The target is a SOCS box domain-containing protein from Anura.

Target sequence: MKTKVITIHVHCFRLELWEVTRLPCYWGNLDKYQAEILLLGHPDGTFLLRNSSQEGCAFAVTFRRKGCTRHARVQYREKYFSFPWGSIHSPTIDNLLKQYNDPKICTFFEPLLAKPLNRTTALSLQELCRAAVNAAIPYNTISQLTLPRAMKQYLLDYHYKDILSGNKEDSL

Starting binder, a nanobody numbered sequentially along its chain: DVQLQASGGGSVQAGGSLRLSCVASQNILSFEAMGWYRQVPGSQRERVALISDEGTFYAGSVEGRFTISRDNAKNSIYLQMNNLKPEDSAVYYCRAGDYNGYWGQGTQVTVSS

Predicted complex (target, then binder):
Amino acid sequence: MKTKVITIHVHCFRLELWEVTRLPCYWGNLDKYQAEILLLGHPDGTFLLRNSSQEGCAFAVTFRRKGCTRHARVQYREKYFSFPWGSIHSPTIDNLLKQYNDPKICTFFEPLLAKPLNRTTALSLQELCRAAVNAAIPYNTISQLTLPRAMKQYLLDYHYKDILSGNKEDSL
Amino acid sequence: DVQLQASGGGSVQAGGSLRLSCVASQNILSFEAMGWYRQVPGSQRERVALISDEGTFYAGSVEGRFTISRDNAKNSIYLQMNNLKPEDSAVYYCRAGDYNGYWGQGTQVTVSS
């Protein structure tokens, strides 16, 4: 019997996304290669938070461990954030990151997030406005705004998706 | 893409043993880590055992009873499960890769009292 995997994305926007933009270690649309350049030569435990390019995950952490730069997506499921190999679940990203600051409690698969690398420049006005709009109005009303289609799409791109179960490709 | 095929589940009485196997579609030496998770319906998947070049991890509830191992020639990892208890009943999943690992299909383990 052939099993089809059906991935259904349900938008789950949380108010904490505005709070993410207030974290100094959040770099916005920084891609993973730019993050690797920024962290090169930094000691183990140095990290930053950035937008993820992976579908279904809005955020990723880039960090130094064992002399290498590594990346971990931040998963969101049933109102909790977590890392893929981790056992800790948190309702906020800030608290999730704080729980990974001690090498004695992090396993070899869990990120070590001891020293935030903070932005030296502000996030763009466009990014901040998107976060503010998404915090202020319901996600399902964005399509009804009197705005150009490209601007509406930009507002809709900043979200988490909850992946409904089946024979999943991706899970905790 | 990595494919992982788990097998070896089944039904046993409490105190019994089972050995789970997971076969990878590529050389397991290329993985930074492999391991086993389990899930009871209505709950999140929980870590059971992980193995890498840096060592092993066992959940407290299974330590001393379960042993994870690798067979590089067969591109496989195993979970030897001894002294099984009814609370060990779950669907067991293998996982392999880097920090964003891949999942295998589940294999059911049922332990009756």

Every structure and binding outcome here is a computational prediction, and none has been measured.

The first step pairs F57→V in the binder's CDR2 with R95→L in CDR3, and predicted affinity rises. The starting nanobody cannot be placed reliably on the target, whereas this variant settles with L95 against the target's W85 and V57 making no consistent contact. Leucine plausibly suits an indole ring better than charged arginine does, but neither mutation can be credited alone. The pair becomes the current lead.

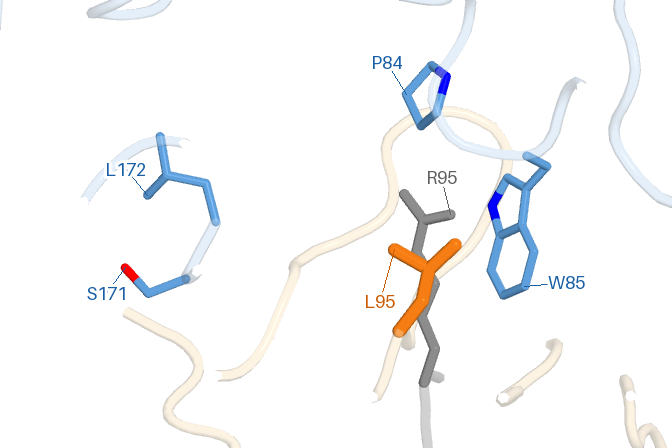
R95→L near target P84 and W85, with the old side chain in gray, the new one in orange and target residues in blue. In every panel, a dashed line is a polar contact in that particular model; the text goes by what most predictions agree on, which may be fewer bonds.

Y99→D and G101→S, made together in CDR3, are computed to be unfavorable. In the current lead, Y99 rests against target F63, R70, A72, F109 and E110, while the backbone of G101 hydrogen-bonds to target R73. The variant has no dependable binding mode, and either mutation could be responsible.

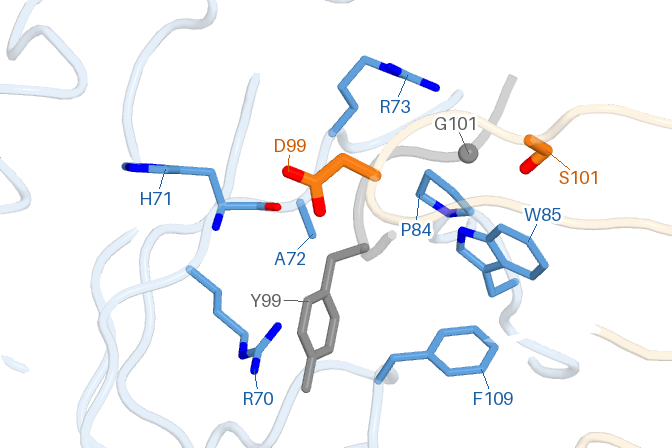
Y99→D and G101→S with target R70, H71, A72, R73, W85 and F109.

With I51→R in CDR2, predicted affinity rises, and the mutation is kept. Isoleucine only grazes target F108, and arginine has no lasting partner. Elsewhere, binder E54 comes to rest on F108, while binder R47 loses its salt bridge to target E110 and binder N100 its hydrogen bond to the target's H71 backbone. These contacts do not readily explain the gain, which may be indirect.

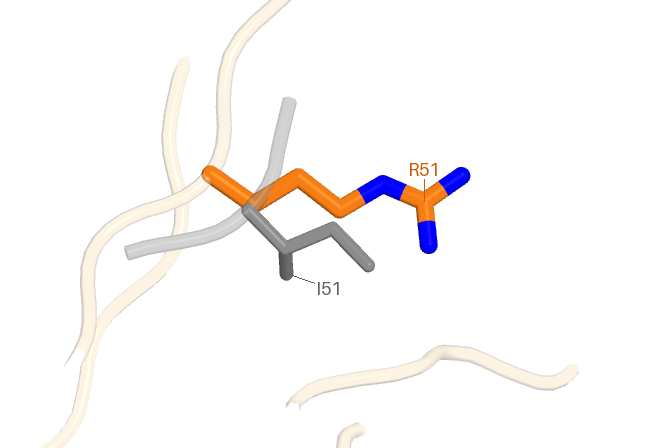
I51→R, with no target residue close enough to be drawn.

Predicted affinity falls with the CDR2 mutation E54→P. Glutamate both touches target F108 and forms a salt bridge with target K66, and proline retains only the F108 contact. Losing the charge pair is the likely cost, although proline may also constrain the loop.

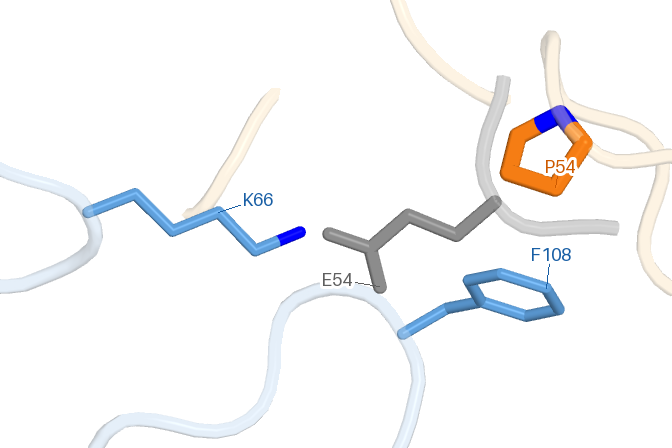
E54→P beside target K66 and F108.

The next step, Y99→V, is computed to be unfavorable. Valine makes a backbone hydrogen bond to target W85 but gives up the tyrosine's packing, apparently being too short to span the same surface. Binder N100 gains contacts with target H71 and R73, while binder V57 slips off target F108.

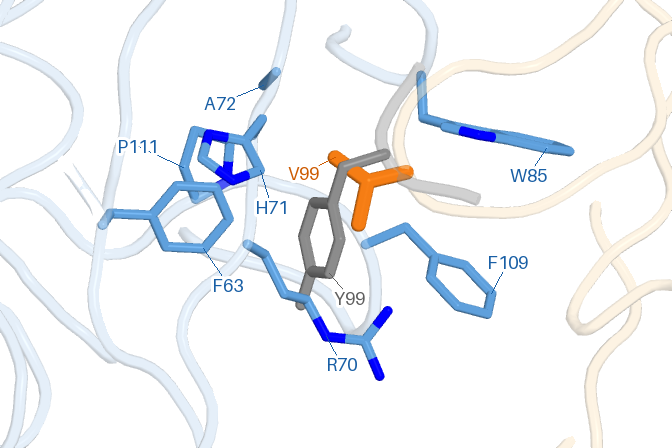
Y99→V among target F63, R70, A72, W85 and F109.

L95→M in CDR3 lowers predicted affinity. Methionine preserves leucine's contact with target W85 and also reaches P84, and the salt bridge from binder R47 to target E110 returns. However, binder W103 loses its hydrogen bond to target Q75. That loss, or methionine's greater flexibility, may outweigh the additions.

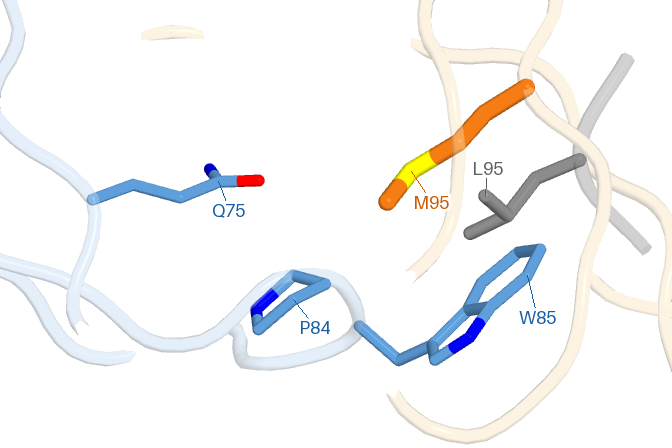
L95→M near target Q75, P84 and W85.

When the mutation is Y99→Q, predicted affinity falls sharply, and the nanobody no longer adopts a well-defined position. Glutamine can form hydrogen bonds, but it presumably cannot replace the broad ring that lies against target F63, A72 and F109.

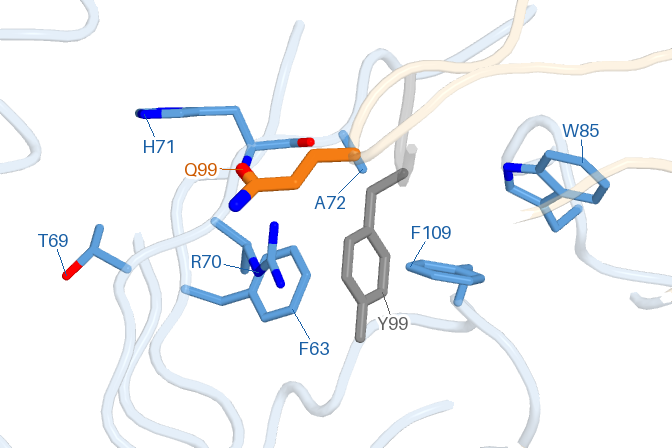
Y99→Q laid onto the earlier design's pose, with target F63, R70, A72, W85 and F109.

One residue earlier in CDR3, D98→W is computed to be strongly unfavorable. Aspartate's contact is a backbone hydrogen bond to target W85, and with tryptophan no reliable complex emerges. The bulky indole may crowd the loop or alter its shape, even with aromatic target residues nearby.

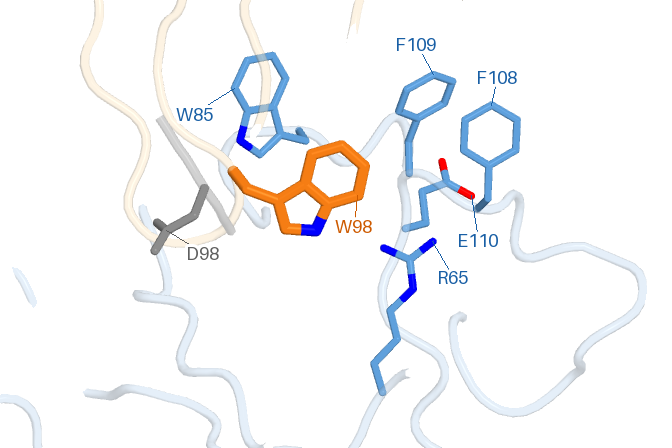
D98→W near target R65, W85, F108, F109 and E110.

A33→F in CDR1 is computed to be favorable and joins the current lead. Alanine touches target W85 and F109, whereas phenylalanine packs on W85 alone, probably offering it a broader nonpolar face. The neighbors rearrange: binder L50 moves from target W85 and F108 to F109, binder E32 moves from F109 to target R70, and binder R47 regains its salt bridge with target E110.

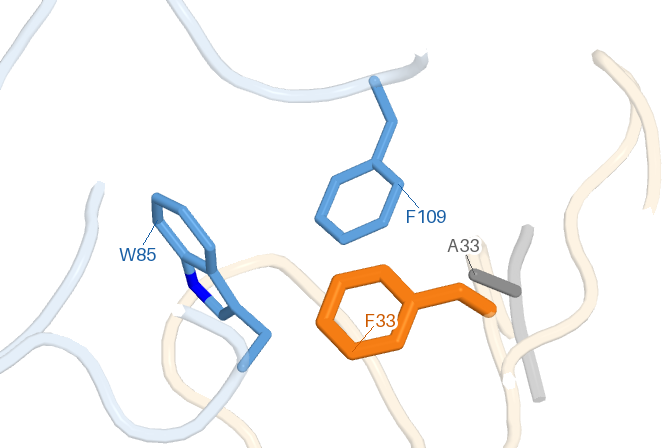
A33→F beside target W85 and F109.

Combining S52→L in CDR2 with Y99→R brings a steep fall in predicted affinity and leaves the binding mode unresolved. Serine merely brushes target F108. Tyrosine, by now, packs against target F63, R70, A72, W85 and F109 and hydrogen-bonds to R65, to the F109 backbone and, through its own backbone, to W85. An arginine near target R65 and R70 could be repelled, but its effect cannot be separated from the leucine's.

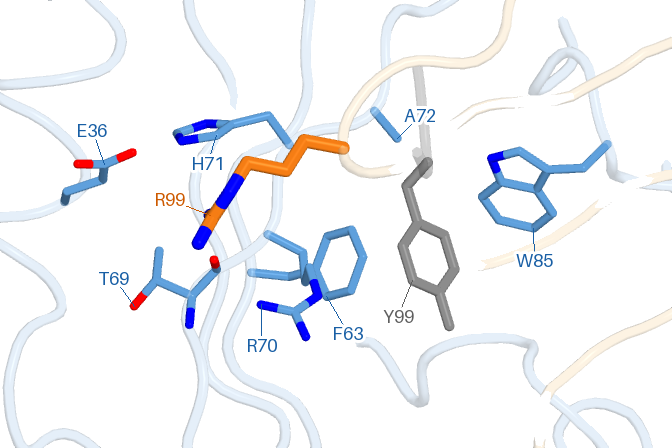
Y99→R laid onto the earlier design's pose, with target F63, R70, H71, A72 and W85.

Y99→S is computed to be highly unfavorable. Serine retains a hydroxyl but lacks the ring that fills the space between target F63 and F109, and the variant finds no convincing placement. A hydroxyl so close to the backbone probably cannot reach the tyrosine's partners.

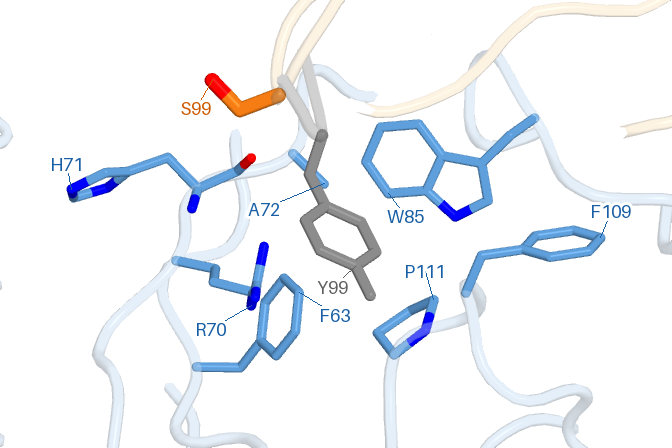
Y99→S among target F63, R70, A72, W85, F109 and P111.

For G101→I in CDR3, predicted affinity drops a long way. Glycine's backbone hydrogen-bonds to target R73, while the isoleucine variant cannot be positioned with any certainty. So close an approach may leave little room for a side chain, or may require a conformation that only glycine adopts easily.

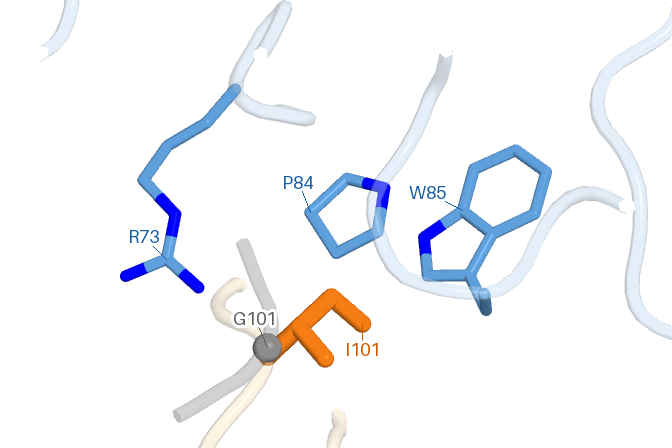
G101→I near target R73, P84 and W85.

Made on its own, Y99→D lowers predicted affinity. The nanobody shifts, and aspartate trades the tyrosine's network for a salt bridge with target K32, contact with H71 and a backbone-to-backbone hydrogen bond with R73. Other contacts form around target W85 and F109, but binder E32, Y37 and L95 lose their packing on target R70, W85 and P84, respectively. The new arrangement appears not to make up for the missing ring.

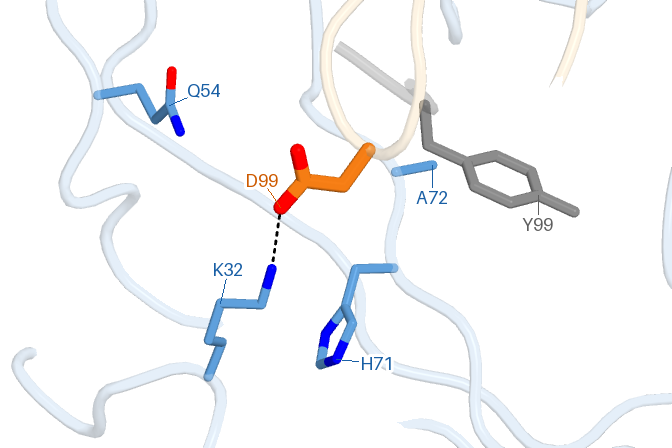
Y99→D with the old binder laid onto the new pose, showing target K32, Q54, H71 and A72.

Predicted affinity rises with L50→A in CDR2, which is carried forward. Leucine lies against target F109, whereas alanine touches F108. Binder F33 now reaches both of these phenylalanines, and binder D53 forms a salt bridge with target K66, although binder E32 no longer packs on target R70. Trimming the leucine seems to make room for the ring introduced at position 33.

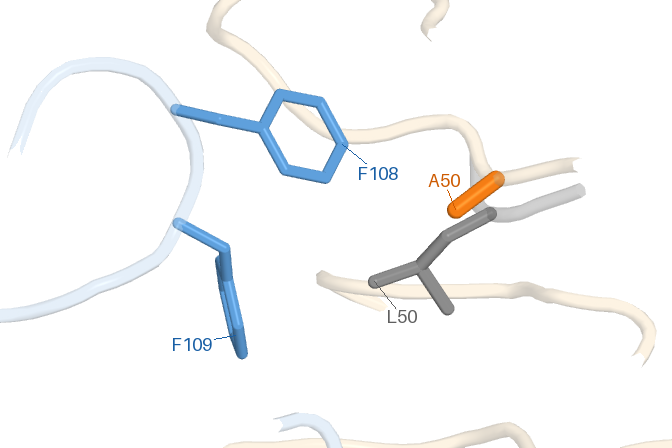
L50→A beside target F108 and F109.

Y99→L is computed to be very unfavorable. Leucine retains packing on target F63 and R70 and the backbone hydrogen bond to W85. It loses the tyrosine's packing on A72, W85, F109 and P111, together with the hydrogen bonds to R65 and the F109 backbone. Some new contacts form elsewhere, but the salt bridge from binder D53 to target K66 breaks. Hydrophobicity alone seems insufficient here.

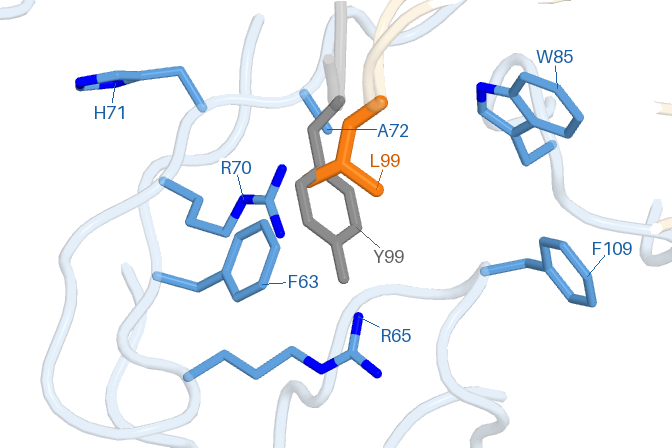
Y99→L among target F63, R65, R70, A72, W85 and F109.

The CDR1 mutation E32→D leaves predicted affinity essentially unchanged. Both acids form a salt bridge with target R70 and touch F109, suggesting that the site tolerates either length. The current lead keeps its glutamate.

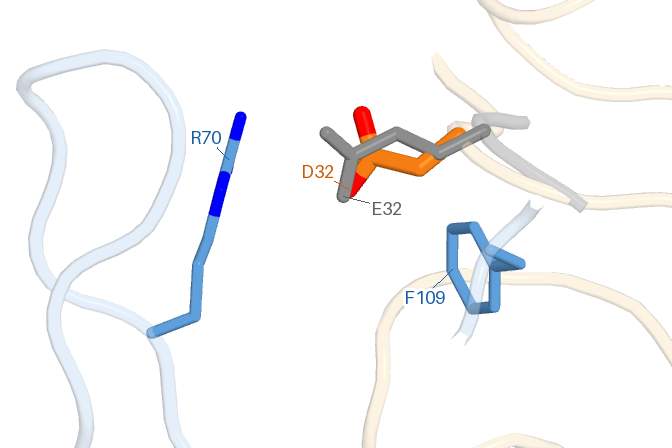
E32→D beside target R70 and F109.

Y99→D, now in the background containing A50, causes a large fall in predicted affinity. The nanobody shifts, and aspartate forms a salt bridge with target R70 in place of the tyrosine's packing and hydrogen bonds. Binder E54 gains packing on target K66, but binder F33, Y37 and D53 lose their contacts with target F108, W85 and K66, respectively. Matching a nearby charge is apparently a poor substitute for filling this site.

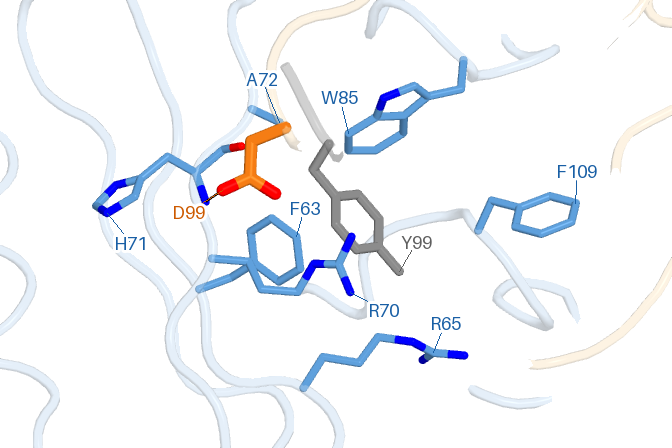
Y99→D among target F63, R65, R70, A72, W85 and F109.

The best design overall carries A33→F, L50→A, I51→R, F57→V and R95→L. Its predicted affinity is far above that of the starting nanobody, although the modelled interface is only moderately certain.

Its sequence is: DVQLQASGGGSVQAGGSLRLSCVASQNILSFEFMGWYRQVPGSQRERVAARSDEGTVYAGSVEGRFTISRDNAKNSIYLQMNNLKPEDSAVYYCLAGDYNGYWGQGTQVTVSS

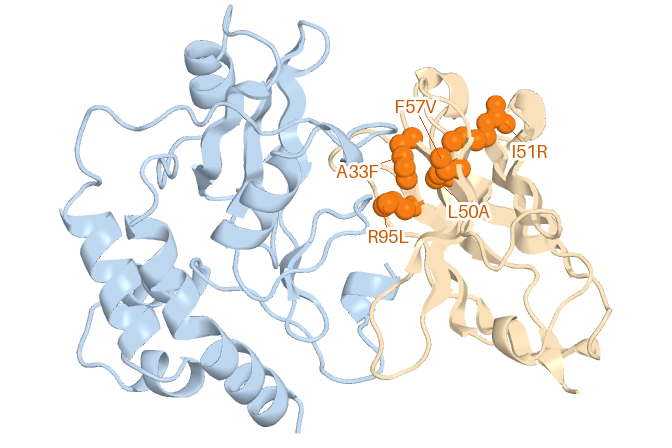
The whole final complex, with the target in pale blue, the binder in pale orange and the side chains that differ from the start as orange spheres.

Against this target, the predictions favor a binder that covers the aromatic surface of W85, F108 and F109 and fills the adjoining site lined by F63, R70, A72 and P111. Tyrosine at binder position 99 serves that site by combining a broad ring with hydrogen bonding. Every replacement tried fares worse, though no other aromatic residue is among them. On the aromatic surface, the favored arrangement is phenylalanine at binder 33, a small alanine beside it at 50, and leucine rather than methionine at 95, against target P84 and W85. Arginine is preferred to isoleucine at binder 51, for no evident reason.

Around this core, the modelled complex pairs opposite charges: an acid at binder 32 with target R70, binder D53 and E54 with target K66, E54 also with target R65, and binder R47 with target E110. The binder's framework contributes too, with Y37 on target W85, Q44 on Y80 and H89, and W103 on Q75 and P84, while CDR3 residues N100 and G101 hydrogen-bond to target R73. The predictions argue against giving up the ring at binder 99, putting proline in place of the acid at 54, or adding bulk where aspartate 98 and glycine 101 sit.